# Nanobody substitutions against a bacterial DUF1667 domain-containing protein

Target sequence: MKKHEMICIVCPMSCHLEVDLDDQGQVLNVAGNACNRGDVYARKELTNPTRMLTSTVKILGAMYERLPVITSSDIPKGMMFEVMKALAHVEVVAPIKMNEVIIKNVCGLDVDIIASRSMERTH

Starting nanobody (VHH) sequence: EVQLVESGGRLVRTGGSLRLSCAASGFTSSIQVMGWFRQAPGKEREVVAAILVDSDPTWHADFVKGRFTISRDNAKNTVYLQMNSLKPEDTAVYYCAASQSRVLFLLGENYDYWGQGTQVTVSS

A model of the two together, with the target as the first chain:
Amino acid sequence: MKKHEMICIVCPMSCHLEVDLDDQGQVLNVAGNACNRGDVYARKELTNPTRMLTSTVKILGAMYERLPVITSSDIPKGMMFEVMKALAHVEVVAPIKMNEVIIKNVCGLDVDIIASRSMERTH
Amino acid sequence: EVQLVESGGRLVRTGGSLRLSCAASGFTSSIQVMGWFRQAPGKEREVVAAILVDSDPTWHADFVKGRFTISRDNAKNTVYLQMNSLKPEDTAVYYCAASQSRVLFLLGENYDYWGQGTQVTVSS
């Protein structure tokens, strides 16, 4: 059994959590949380962390050469490399509107890659 | 599914003109973008032109700008490539491609459907 200390960031309480893990990394217990949200947060963060991903893709015909993109929601942290690889193979043409879907269901996830700003066609 | 059939490729002399056609059939309501690609012997496949099928934004590669024009027939699921002032360097197999995305992609791996290709040969 391993003990892990962390801070809950779900609310301003900033609870100090103690998490008991087995030798396989499975969460056995969470303590120090003031509410169930701290328990859920600790279990998720230690076993299946997720993050928003921001990046760029190549764009032609715009003022700039790169179009900023973002995921429509969090992705598994372990999928970030695969998503970045998919973005390297994307080259688009202006105009693009903010929130335009660039890749639907990227890497088989229920998450889209969307434009995080508009870019007009300049030529 | 969606099927794309190219036609119109043939032998022409330098300076000549040719019109390629690509007919789409099947679940064509899913198609948002159509494009033309070409592959010359020993070269990588490259985008020539693309069009957003419902609102007519078009794009043409610099190496064909002023000579080639992509267009579509609104009453048919057909896209055309008008090729003027042909050069021996334009010799290639020309492929029609289609995408379910509304974004005009420049790389072939972002296109969902492909035709079998039509040979264009430009003699000197």

The site on this DUF1667 protein centred on the strand E91, V92 and V93, along with L60, the helical H89, and loop residues V90, I96, E100 to I103, and R121. The nanobody's CDR3 lay along that strand, while its CDR2 reached target V93 and R121. Numbering is sequential along each chain and follows no antibody scheme.

All structures and outcomes here were computed, and none was tested at the bench. Each step made one substitution in the current lead, the best design up to then, and was compared with it.

## Step 1: L106I

L106I in CDR3 was predicted to bind better than the start and became the current lead. Like leucine, isoleucine rested against target L60, E91 and V93 and formed a backbone hydrogen bond with E91. With the partners unchanged, the gain may reflect a better fit of the β-branched side chain, a type that also favors strand conformations.

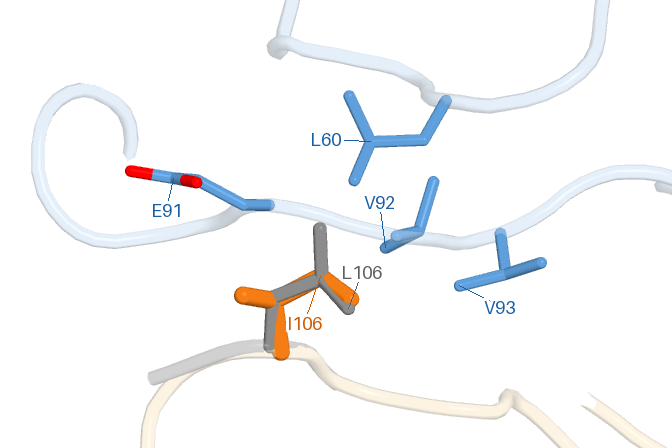
L106I beside target L60, E91, V92 and V93, with the old side chain in gray, the new one in orange and target residues in blue. These views use one predicted model apiece and draw its polar contacts as dashes; a bond that most other predictions lack is treated as absent in the text.

## Step 2: R102H

R102H in CDR3 scored far below the current lead. Both side chains only grazed target E100, and the variant even added contacts, from binder W59 to target L60 and binder V103 to target E100. The contacts did not explain the drop, though losing a positive charge near an acidic residue may have mattered.

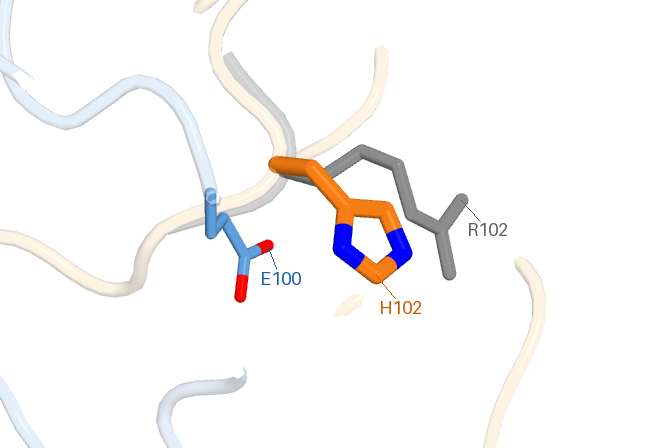
R102H near target E100.

## Step 3: F105T

F105T in CDR3 made the nanobody much less likely to bind, by the model. The phenylalanine had lain against target V90, V92 and I102, whereas the variant could not be placed with confidence. Threonine was probably too small and polar to cover this hydrophobic patch.

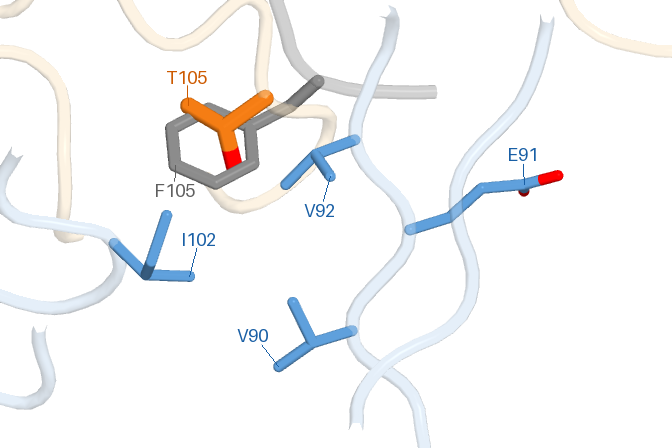
F105T with target V90, E91, V92 and I102.

## Step 4: G108A

G108A in CDR3 was predicted to be severely damaging. Neither residue held a consistent contact with the target, so the interface offered no explanation. Glycine can adopt backbone angles that are strained for alanine, and the loop may have needed that freedom.

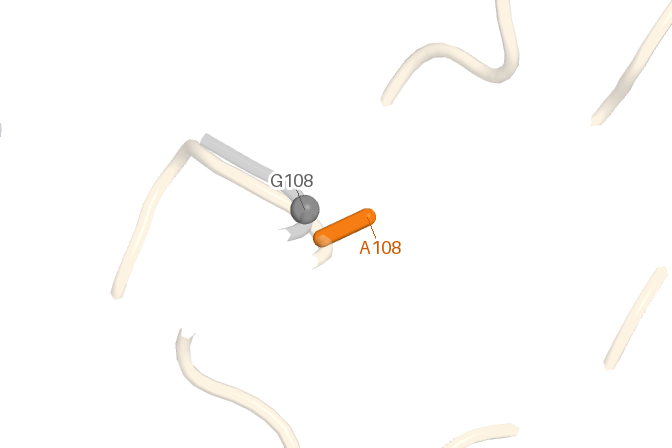
G108A, with no target residue close enough to be drawn.

## Step 5: I106N

The I106N variant was expected to be a much weaker binder. Isoleucine had covered target L60, E91 and V93, and with asparagine no reliable binding arrangement emerged. Burying a polar amide against leucine and valine would plausibly be costly.

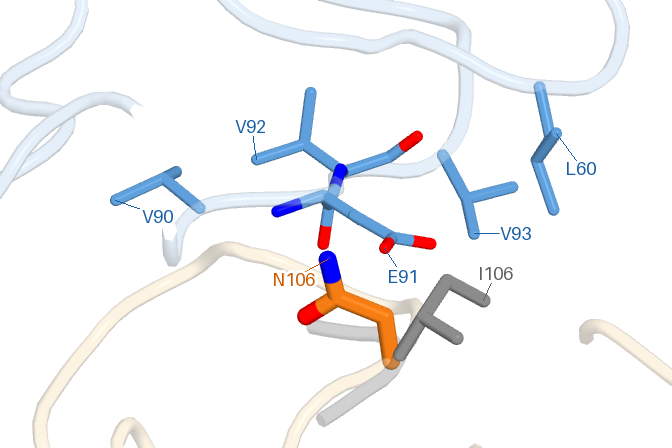
I106N laid onto the earlier design's pose, with target L60, V90, E91, V92 and V93.

## Step 6: E109S

E109S in CDR3 was predicted to bind worse. Glutamate had leaned on target H89 and hydrogen-bonded to it. Serine kept no lasting contact with the target, presumably because it was too short to reach.

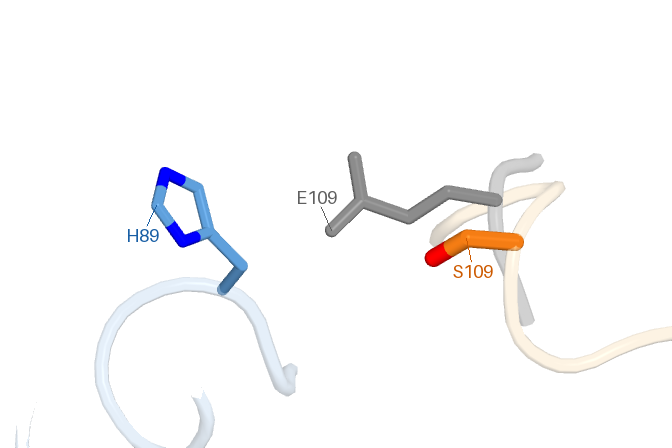
E109S near target H89.

## Step 7: E109K

E109K scored below the current lead. Lysine still lay against target H89, but the hydrogen bond was gone. Taken with the serine result, this suggested that the bond was useful in this lead and that length alone could not replace it.

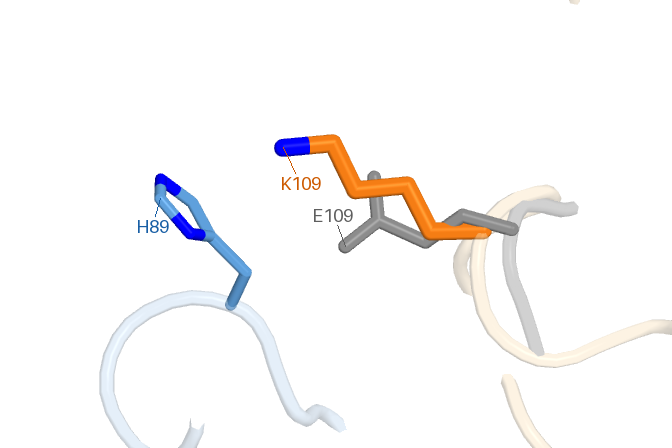
E109K near target H89.

## Step 8: L107R

L107R in CDR3 was predicted to be advantageous and joined L106I in the current lead. Leucine had rested on target H89 and E91, while arginine formed a salt bridge with E91. Binder E109 lost both its hydrogen bond and its packing with target H89, so the new charge pairing apparently outweighed that loss.

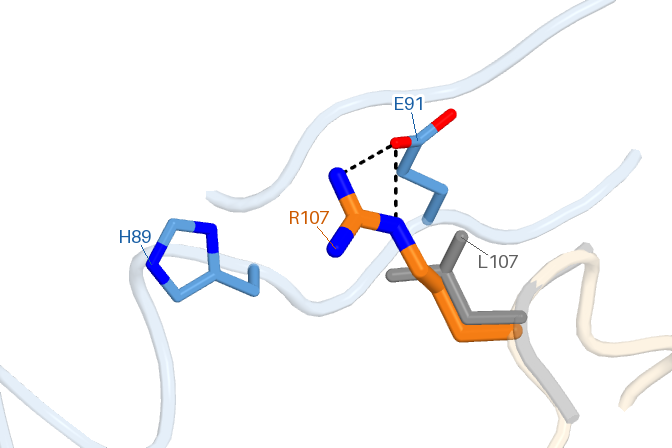
L107R with target H89 and E91.

## Step 9: W59D

W59D in CDR2 left the design far less likely to bind, by the model. Tryptophan had sat against target V93, and the aspartate variant had no dependable placement. A small, charged group was probably a poor replacement for a broad ring over a nonpolar residue.

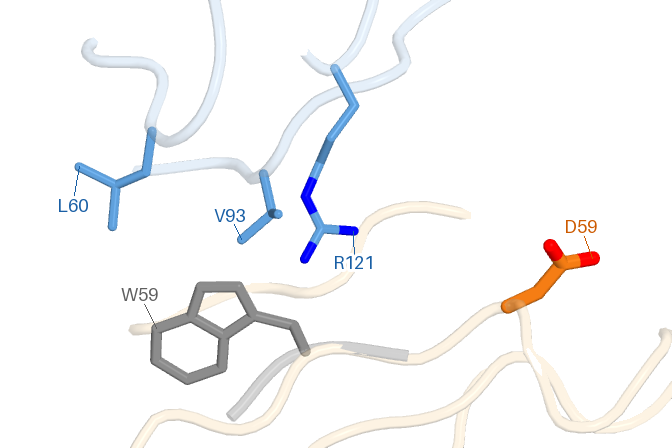
W59D laid onto the earlier design's pose, with target L60, V93 and R121.

## Step 10: L104I

With L104I in CDR3, the nanobody was expected to be a stronger binder, and the substitution was carried forward. Isoleucine preserved both the backbone hydrogen bond and the side-chain contact with target V93. Nearby, binder R107 gave up its salt bridge to target E91 and settled against H89. The contacts gave no clear cause for the gain, but β-branching may have helped here, as at position 106.

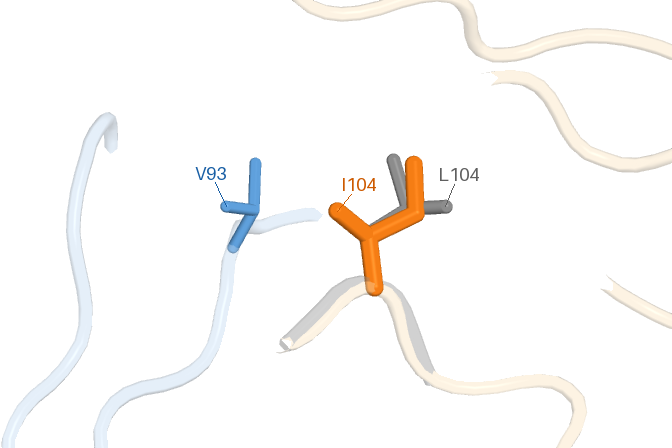
L104I beside target V93.

## Step 11: I104K

I104K was predicted to bind far worse. Isoleucine had engaged target V93 through both backbone and side chain, whereas the lysine variant's position on the target was uncertain. A flexible, charged residue likely disrupted this hydrophobic stretch of CDR3.

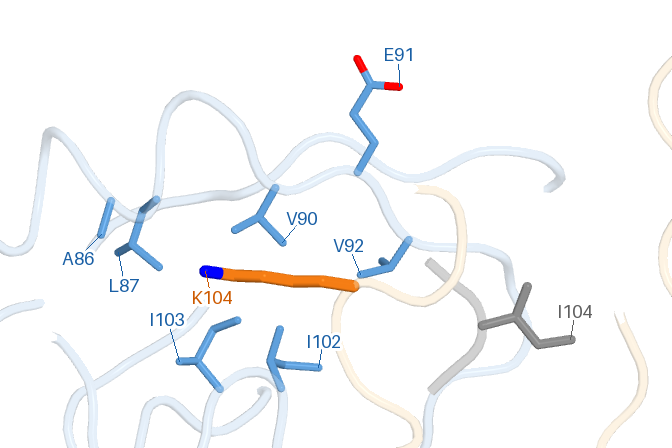
I104K laid onto the earlier design's pose, with target A86, L87, V90, E91, V92, I102 and I103.

## Step 12: F105M

F105M scored far below the current lead. In that lead, the ring touched target I103 as well as V90, V92 and I102. Methionine retained only V92 and I102, and a new contact between binder V103 and target E100 did not compensate. Hydrophobicity alone seemed insufficient without the ring's breadth and rigidity.

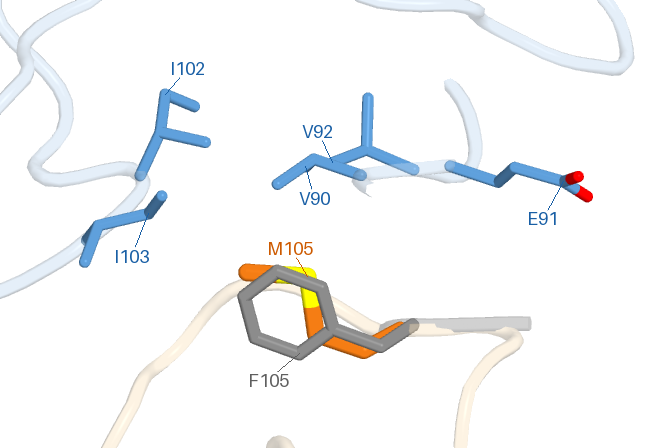
F105M with target V90, E91, V92, I102 and I103.

## Step 13: W59I

W59I was predicted to be highly damaging. Isoleucine met target V93 just as tryptophan had, so no lost partner accounted for the result. Since aspartate also fared badly, the size or flat shape of the indole may have been what counted.

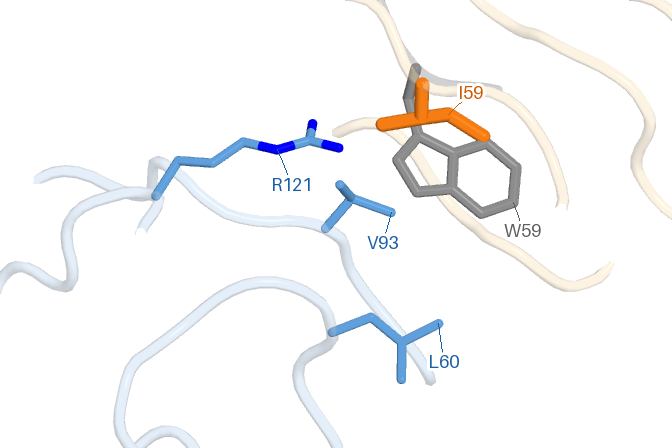
W59I with target L60, V93 and R121.

## Step 14: I106W

The I106W variant was expected to be a far weaker binder. Tryptophan kept the contacts with target L60 and E91, including the backbone hydrogen bond, but no longer met V93. It was probably too bulky to sit where isoleucine and leucine had.

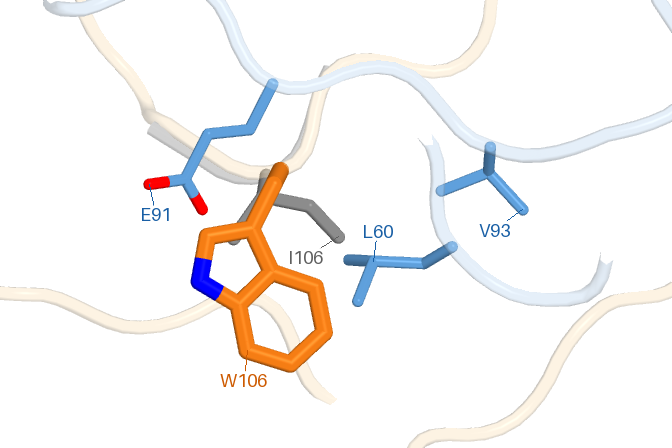
I106W with target L60, E91 and V93.

## Step 15: F105N

F105N was predicted to bind much worse. Of the ring's hydrophobic partners, asparagine kept only target V92. The disturbance spread: binder I106 left target V93, and binder R107 lost its packing and hydrogen bond with target H89. R107 regained the salt bridge to target E91, and binder S101 hydrogen-bonded to the backbone of target V101, but these polar gains apparently could not make up for the lost packing.

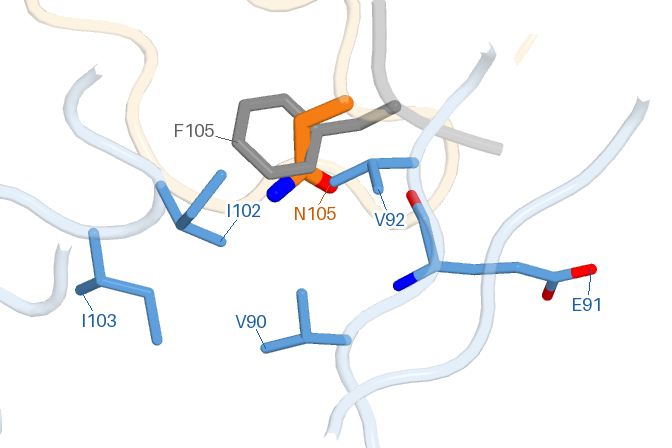
F105N with target V90, E91, V92, I102 and I103.

## Step 16: N110Q

N110Q in CDR3 was predicted to be tolerated, scoring about level with the current lead, and was not kept. Asparagine had only brushed target I103, and glutamine brushed V90 as well. Lengthening an amide at the rim of the interface seemed to matter little.

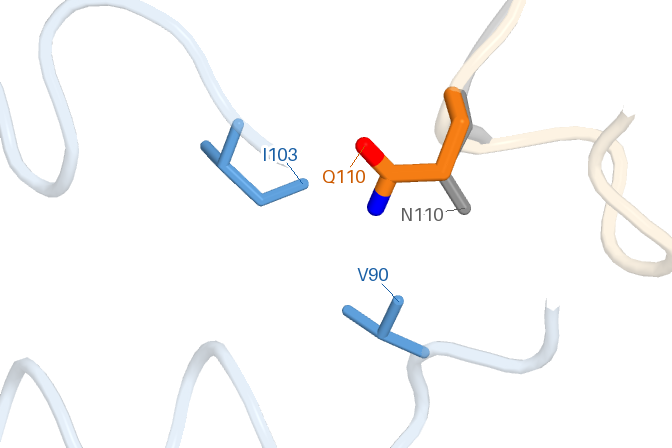
N110Q near target V90 and I103.

## Step 17: R107D

By the model, R107D made binding much less likely. Arginine had lain along target H89 and E91 and hydrogen-bonded to the H89 backbone, while aspartate yielded no convincing complex. Its short, acidic side chain could not donate that bond and was probably repelled by target E91.

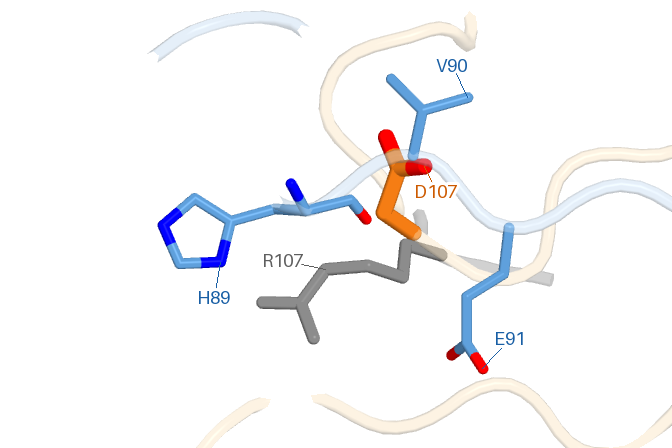
R107D with target H89, V90 and E91.

## Step 18: R107T

R107T scored far below the current lead. Threonine made only glancing contact with target H89, losing the hydrogen bond and the contact with E91. Because threonine is neutral, avoiding repulsion was evidently not enough. Arginine's reach, positive charge or both probably contributed.

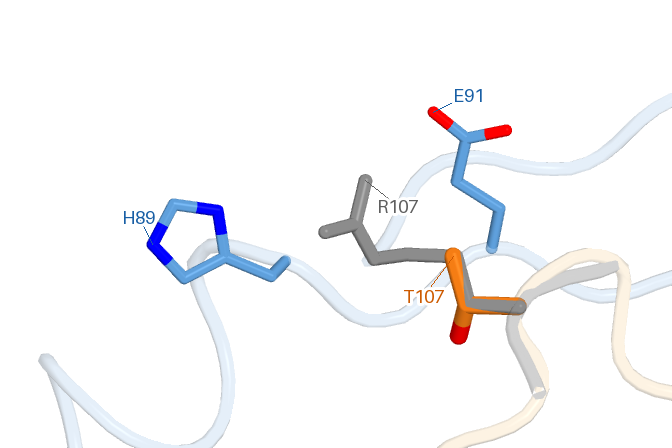
R107T with target H89 and E91.

## L104I, L106I and L107R together

The best design overall carried L104I, L106I and L107R. It was predicted to bind far better than the start, with a confidently modelled interface.

Final sequence: EVQLVESGGRLVRTGGSLRLSCAASGFTSSIQVMGWFRQAPGKEREVVAAILVDSDPTWHADFVKGRFTISRDNAKNTVYLQMNSLKPEDTAVYYCAASQSRVIFIRGENYDYWGQGTQVTVSS

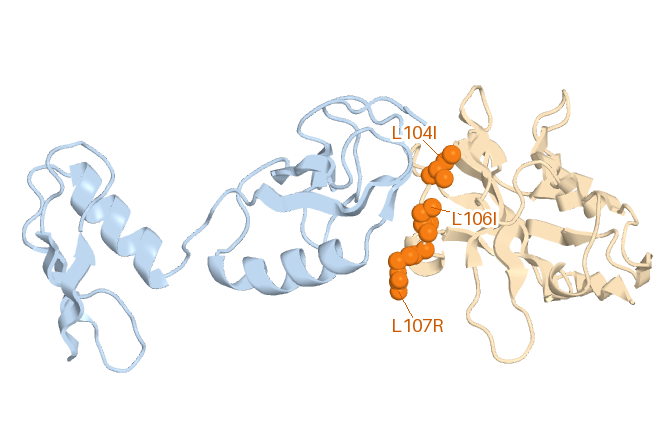
The whole final complex, with the target in pale blue, the binder in pale orange and the side chains from L104I, L106I and L107R as orange spheres.

## What the predictions favored

The predictions favored a CDR3 segment paired with the target strand, through backbone hydrogen bonds from binder 104 to target V93 and binder 106 to target E91. Isoleucine was preferred to leucine at both positions. Between them, phenylalanine at 105 best covered target V90, V92, I102 and I103, and at 107 a long, positive arginine best suited target H89 and E91. In CDR2, tryptophan was favored at 59, over target V93. Binder V103, against target V92, I96 and I102, and binder T58, with a backbone hydrogen bond to target R121, completed the interface but were never varied.

The predictions argued against polar or charged residues at binder 59 and 104 to 106, nonaromatic replacements at 59 and 105, extra bulk at 106, and short or acidic side chains at 107. They also favored keeping binder R102 and G108 despite their scant contact with the target. Glutamate was preferred at binder 109, although it was varied only before L107R removed its contact with target H89.